Biochemist: The target is the bacterial S23 ribosomal protein: MRDFRTLAIWERAHRLTLGVYRETGGFPSSELYGLTSQTRRAAASIGANIAEGAGKDSNPEFLRFLQIASGSASELENHLLLARDLGFLVVPVYGRLSAELQDVRKMITAFMRHLQGRRRMYDEGRL

The starting minibinder is: MLSREEIYDEFFYLYAVYPPDVAVRKFKEFLKEEFGEENAEEAERNAKEFLREKGDDVDKLFPR

Here is the predicted structure of the unmutated complex.
Amino acid sequence: MRDFRTLAIWERAHRLTLGVYRETGGFPSSELYGLTSQTRRAAASIGANIAEGAGKDSNPEFLRFLQIASGSASELENHLLLARDLGFLVVPVYGRLSAELQDVRKMITAFMRHLQGRRRMYDEGRL
Amino acid sequence: MLSREEIYDEFFYLYAVYPPDVAVRKFKEFLKEEFGEENAEEAERNAKEFLREKGDDVDKLFPR
Repeated sequence: MRDFRTLAIWERAHRLTLGVYRETGGFPSSELYGLTSQTRRAAASIGANIAEGAGKDSNPEFLRFLQIASGSASELENHLLLARDLGFLVVPVYGRLSAELQDVRKMITAFMRHLQGRRRMYDEGRL
Repeated sequence: MLSREEIYDEFFYLYAVYPPDVAVRKFKEFLKEEFGEENAEEAERNAKEFLREKGDDVDKLFPR
């Protein structure tokens, strides 16, 4: 079991979520329970699933939560693209959030591959 | 023998676990262990080249 607050990927996912909350604050009020809520939920789900997975006793269980986090990252990407194309996010803001999201996705993918049977890198703990 | 993709994945795994400066230090240690000290700098250059090919910002990922 690992304290998720010590994982860089959780910190990056958390920071991305803060950025999403900040940048969706300007969405039309008619979207409060629509795209605003959906985008924020997808972002928060990434960090939440990393945190829950880190609390598990086994690599297979952690892997399962990382898979859920990966799905939430894809959902967030969809919502950010839609927000950009609807004009709710200006292109530079979309670009910054998307770059942060892609970094998080690369980290999730690498972590999942590590748990799936790659030899552990010099740290033979439960992760 | 590790492929370029496996080295790329190891980099982002370390980045997922550790803060950036620690992740980079551990990545350099990993390259020394896999390729030997005499080849580690070349291995690092090759890894950075592959990161650039994949569209990553190497200067951001490897703080000075």

Structural biologist: All structures and effects on binding here are computed from a predicted interface, not measured.

Biochemist: If the binder's only substitutions are glutamate 10 to valine, phenylalanine 30 to methionine and glutamate 33 to leucine, does binding remain the same?

Structural biologist: No, it is predicted to decrease. Glu10 loses a faint contact with target His114, and the binder shifts position. Neither of the other sites holds the target before or after, so the contacts explain little. The starting design remains our baseline.

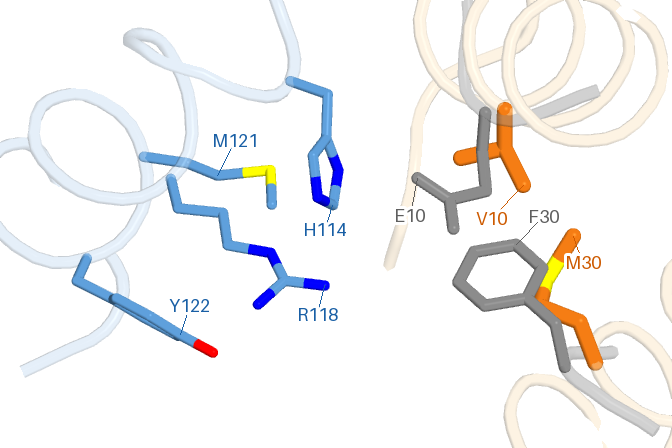
Glutamate 10 to valine and phenylalanine 30 to methionine, with old side chains gray, new ones orange, and target His114, Arg118, Met121 and Tyr122 blue. Here and below, any dashes link polar atoms that lie close in one sampled model; a bond that most other predictions lack is treated as absent in the text.

Biochemist: Should I expect tyrosine 13 to phenylalanine, leucine 14 to glutamate and lysine 60 to methionine to leave binding intact, or change it?

Structural biologist: Expect a change, much for the worse. Phe13 keeps the tyrosine's contacts with target Phe111 and His114 but loses Ala110, and binder Val17 comes away from Phe111. Position 60 stops grazing target Asp103, while 14 has no lasting contact either way. The missing hydroxyl may matter, but this mutant doesn't isolate it.

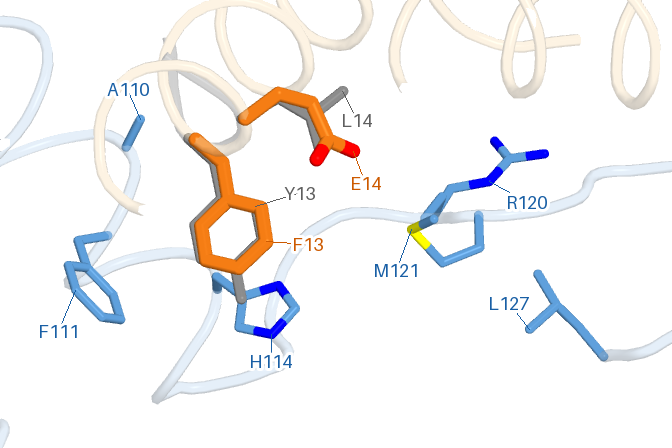
Tyrosine 13 to phenylalanine and leucine 14 to glutamate, with target Ala110, Phe111 and His114.

Biochemist: Is binding lower or higher after glutamate 42 to glutamine?

Structural biologist: Neither; the prediction is essentially the same. This site on the binder's third helix doesn't engage the target, charged or neutral. The baseline keeps Glu42.

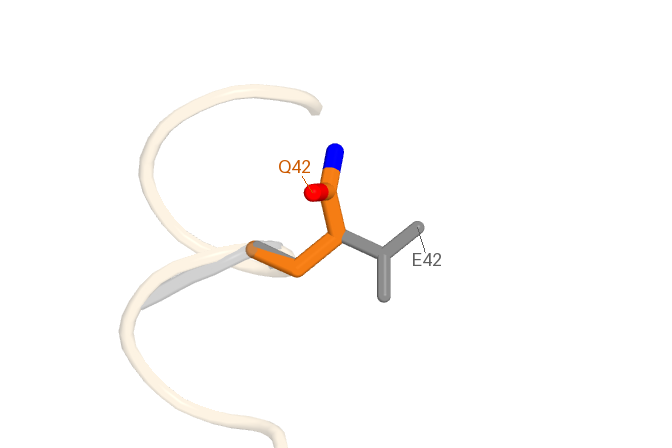
Glutamate 42 to glutamine, with no target residue near enough to draw.

Biochemist: Is binding better after tyrosine 13 to methionine, alanine 16 to leucine and glutamate 34 to leucine, or not?

Structural biologist: It's predicted to be far worse, and the binder can't be placed reliably. In the baseline, Ala16 nestles against target Ile9 and Met107, its backbone hydrogen-bonded to those of Ala8 and Ile9. Leucine may be too bulky there, though Tyr13's ring disappears too. Glu34 has no stable contact to lose.

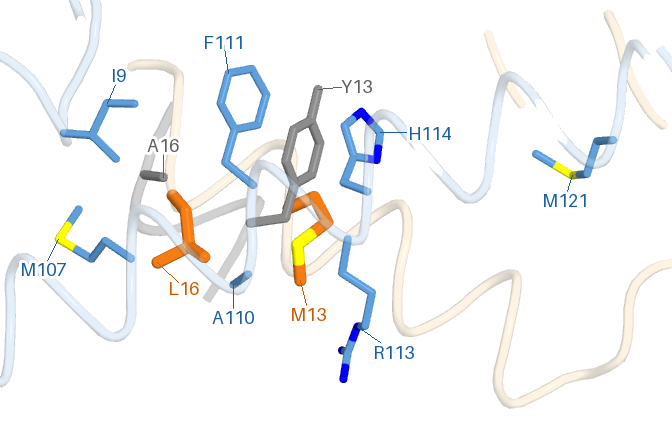
Alanine 16 to leucine and tyrosine 13 to methionine, with target Ile9, Met107, Phe111 and His114.

Biochemist: Where does the mutant with tyrosine 8 to tryptophan, tyrosine 15 to serine and aspartate 56 to leucine stand relative to the baseline?

Structural biologist: Far behind in predicted binding, with no trustworthy bound arrangement. In the baseline, Tyr15 rests on target Met107, while Tyr8 brushes target Lys106 and the loop residue Asp56 forms a salt bridge with it. Serine offers little nonpolar surface and leucine cannot pair with a charge, so either could contribute.

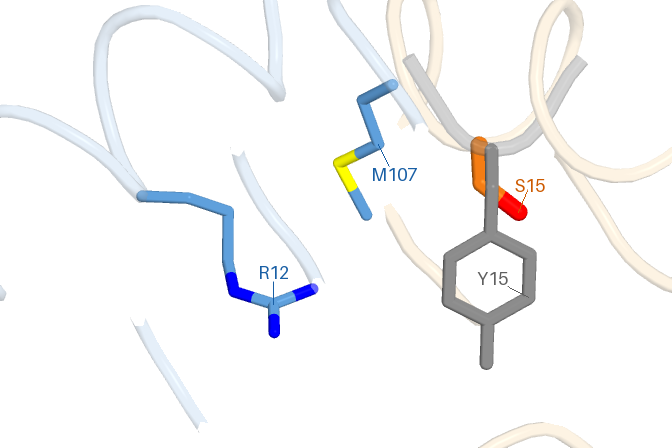
Tyrosine 15 to serine, with target Arg12 and Met107.

Biochemist: So if I introduce glutamate 33 to glutamine, does binding go down?

Structural biologist: No, it holds steady in the prediction. The binder sits somewhat differently, but neither side chain at this second-helix position keeps hold of the target. The baseline is still the starting design.

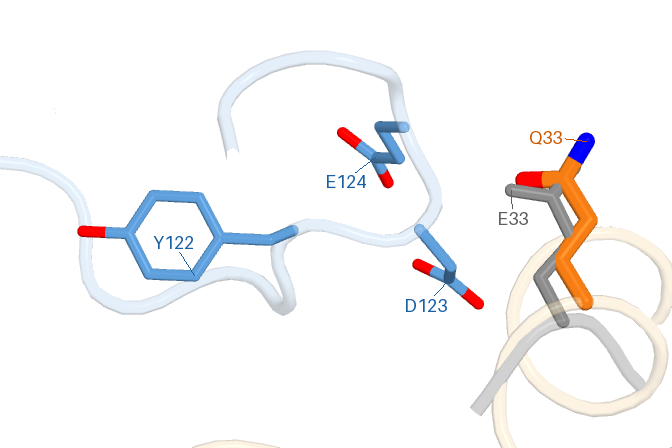
Glutamate 33 to glutamine, with target Tyr122, Asp123 and Glu124.

Biochemist: If aspartate 9 to serine, tyrosine 15 to leucine and glutamate 33 to arginine are the only differences, does binding remain the same?

Structural biologist: No, it is predicted to increase, and this mutant becomes the baseline. The contacts don't explain why. Asp9's salt bridge to target Arg113 gives way to serine's light touch on Ala110 and Arg113. Leu15 only skims target Ala8 and Met107, and position 33 still has no steady partner.

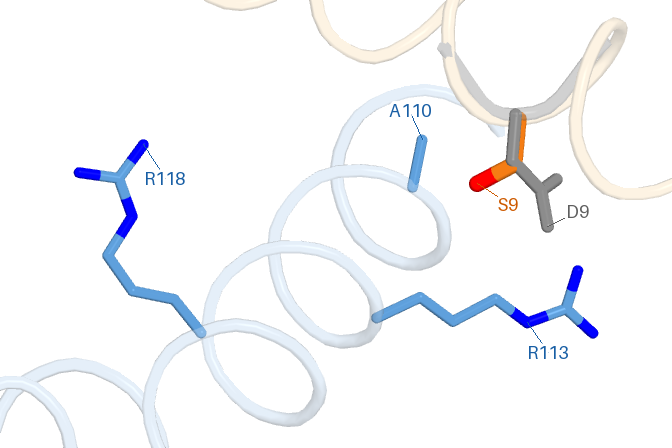
Aspartate 9 to serine, with target Ala110, Arg113 and Arg118.

Biochemist: Should I expect alanine 16 to tryptophan to leave binding intact, or change it?

Structural biologist: Expect a large change for the worse, with no dependable placement of the binder. Alanine's methyl group fits against target Ile9 and Met107 while the backbones hydrogen-bond. A large side chain probably blocks that close approach, which also fits the Leu16 mutant.

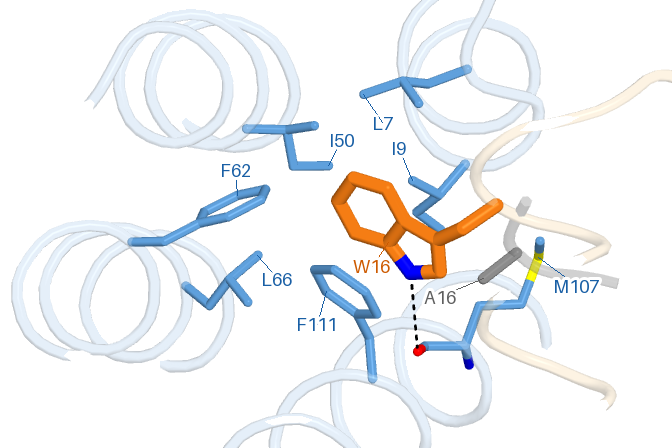
Alanine 16 to tryptophan, with target Leu7, Ile9, Met107 and Phe111.

Biochemist: Is binding lower or higher after serine 9 to tryptophan, tyrosine 13 to valine and leucine 15 to tryptophan?

Structural biologist: Much lower, as modelled. Trp9 spreads over target Lys106, Thr109, Ala110 and Arg113, and Trp15 lies against target Arg12 and Met107. But Val13 lacks the tyrosine's contact with target Phe111 and its hydrogen bond to His114, and the binder moves. The added packing apparently cannot compensate, or is itself disruptive.

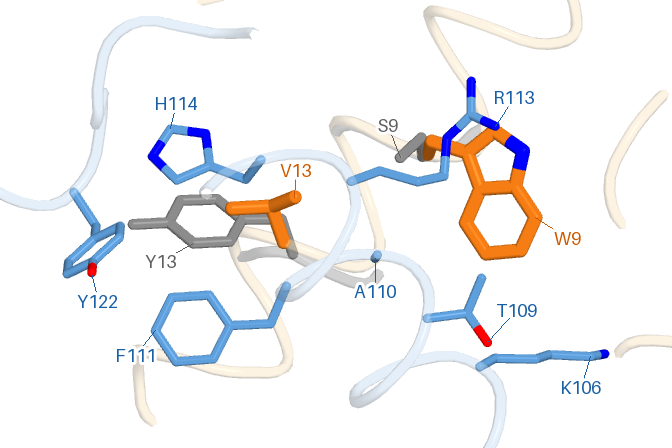
Tyrosine 13 to valine and serine 9 to tryptophan, with target Lys106, Ala110, Phe111, Arg113 and His114.

Biochemist: Is binding better after phenylalanine 12 to tryptophan, or not?

Structural biologist: Better, the prediction says. Phe12, on the binder's first helix, leans on target Lys106; tryptophan keeps that and reaches Asp103 and Met107 too. Its broader ring plausibly covers more of the methionine and the lysine's nonpolar stem. Trp12 joins the baseline.

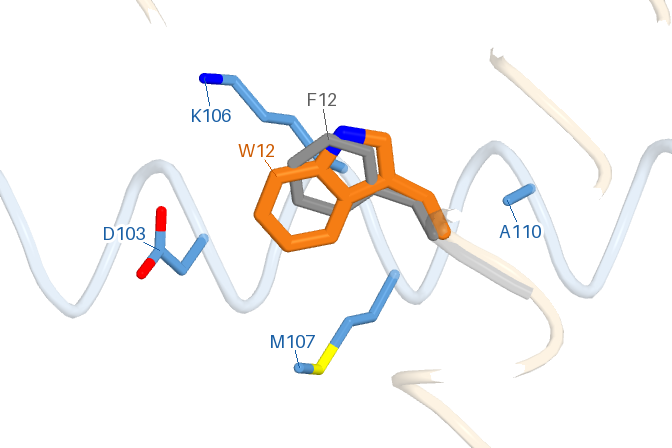
Phenylalanine 12 to tryptophan, with target Asp103, Lys106, Met107 and Ala110.

Biochemist: Where does the mutant with tryptophan 12 to leucine, tyrosine 13 to histidine and leucine 15 to threonine stand?

Structural biologist: Far behind the baseline in computed binding, and too uncertainly placed to read new contacts. Trp12 and Tyr13 together cover the target helix from Asp103 to His114, so shrinking both probably strips away central packing. Leu15 has only glancing contacts to lose.

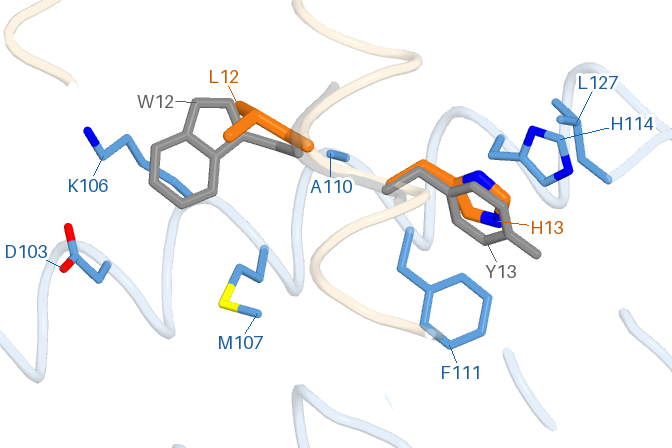
Tyrosine 13 to histidine and tryptophan 12 to leucine, with target Asp103, Lys106, Met107, Phe111 and His114.

Biochemist: So if I introduce tryptophan 12 to methionine alone, does binding go down?

Structural biologist: Yes, predicted binding drops sharply. Methionine still meets target Lys106 but gives up Asp103 and Met107. Being hydrophobic seems insufficient here; a flexible chain doesn't replace a broad, flat ring.

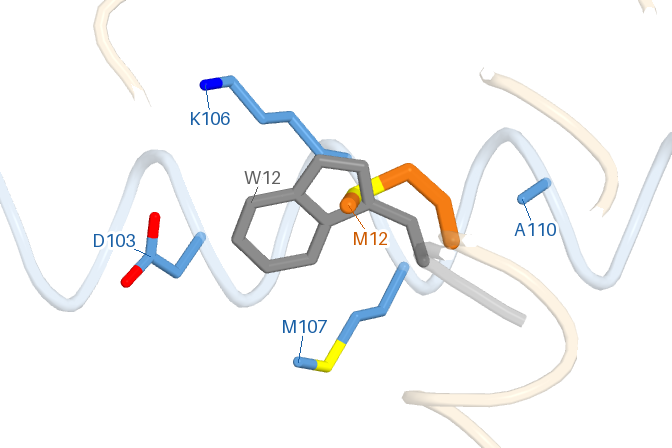
Tryptophan 12 to methionine, with target Asp103, Lys106, Met107 and Ala110.

Biochemist: If tyrosine 8 to glutamine, valine 17 to methionine and lysine 60 to histidine are the only differences, does binding remain the same?

Structural biologist: No, it is computed to decrease greatly. Met17 retains valine's backbone hydrogen bond to target Ala8 and its contact with Phe111, and adds Leu7. Positions 8 and 60 lose only faint contacts with target Lys106 and Asp103, respectively. That doesn't account for so large a fall.

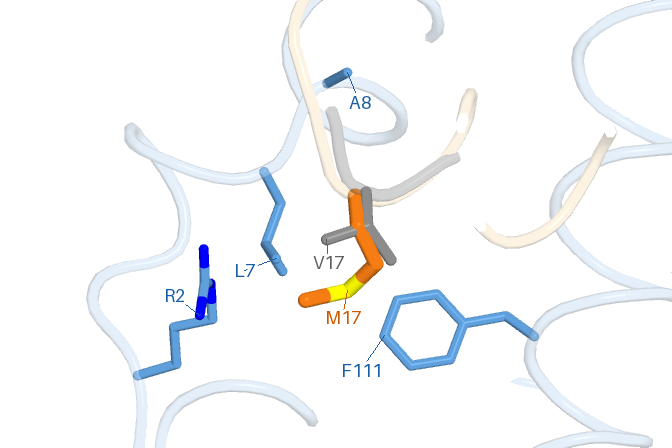
Valine 17 to methionine, with target Arg2, Leu7, Ala8 and Phe111.

Biochemist: Should I expect leucine 2 to proline, isoleucine 7 to valine and leucine 51 to methionine to leave binding intact, or change it?

Structural biologist: Expect a change for the better, so all three enter the baseline. They lie in the binder's opening loop, first helix and third helix, with no persistent target contact before or after. They might adjust how its helices settle together, but that is conjecture.

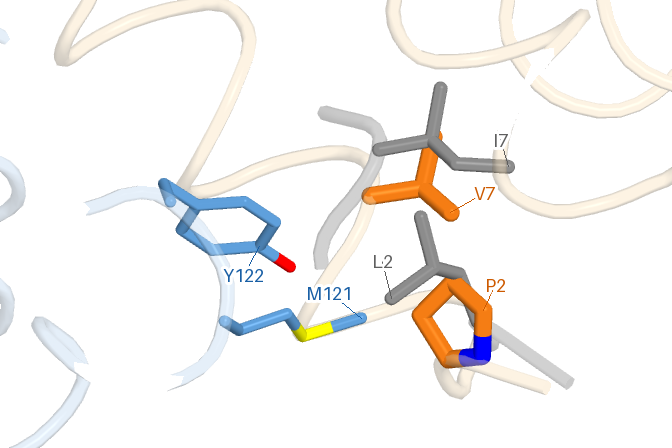
Leucine 2 to proline and isoleucine 7 to valine, with target Met121 and Tyr122.

Biochemist: Is binding now lower or higher after tryptophan 12 to phenylalanine?

Structural biologist: Lower, by prediction. Phenylalanine touches target Lys106 and Met107 but not Asp103. Elsewhere, binder Leu15 settles onto Met107, and binder Asp56 comes near the like-charged Asp103. The larger ring again appears to fit better, so Trp12 stays.

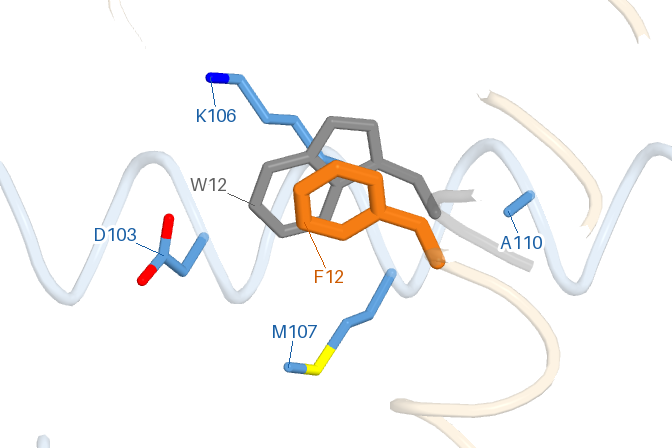
Tryptophan 12 to phenylalanine, with target Asp103, Lys106, Met107 and Ala110.

Biochemist: Is binding better after glutamate 5 to tyrosine, tyrosine 13 to valine and lysine 60 to arginine, or not?

Structural biologist: No, it's modelled as far worse. Tyr5 lies against and hydrogen-bonds to target Arg113, which glutamate merely grazes. Arg60, like the baseline's lysine, forms a salt bridge with target Asp103 near the like-charged Arg12. Val13, however, loses the hydrogen bond to target His114, and both it and binder Val17 lose target Phe111, making Val13 the likeliest cause.

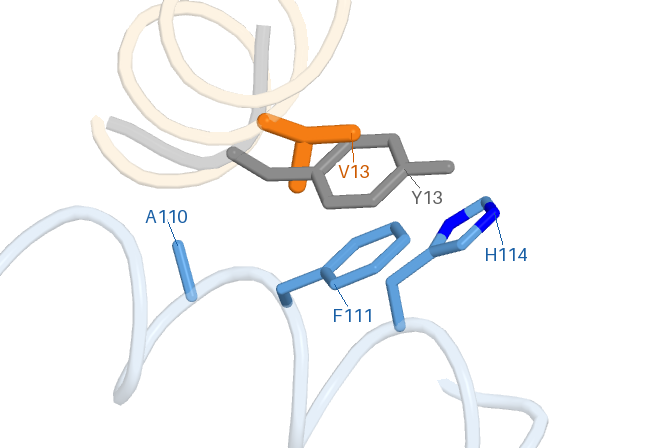
Tyrosine 13 to valine, with target Ala110, Phe111 and His114.

Biochemist: Which design is best overall?

Structural biologist: The one carrying Pro2, Val7, Ser9, Trp12, Leu15, Arg33 and Met51. Its interface is confidently modelled, and it is predicted to bind far better than the start: MPSREEVYSEFWYLLAVYPPDVAVRKFKEFLKREFGEENAEEAERNAKEFMREKGDDVDKLFPR

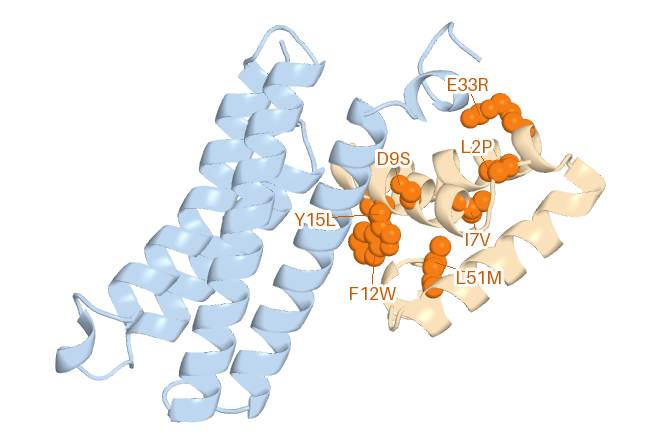
The final complex, with the target pale blue, the binder pale orange and side chains that differ from the start as orange spheres.

Biochemist: What does this target want from a binder?

Structural biologist: The predictions favor a first helix with two large aromatic residues, followed a turn later by a small one. Tryptophan at 12 covers target Asp103, Lys106 and Met107 better than phenylalanine or methionine. Tyrosine at 13 lies on target Ala110, Phe111 and His114 and hydrogen-bonds to the histidine; every mutant replacing it fares far worse, though all carry other substitutions. Alanine at 16 allows backbone pairing with target Ala8 and Ile9, while binder Val17 meets Ala8 and Phe111.

Around that core, binder Asp56 and Lys60 form salt bridges with target Lys106 and Asp103, respectively. Binder Glu10 and Phe30 rest on target Tyr122, and binder Glu34 on target Met121, though none is tested alone. The predictions argue against adding bulk at 16, shrinking 12 or 13, or counting on extra contacts elsewhere to make up for losing Tyr13.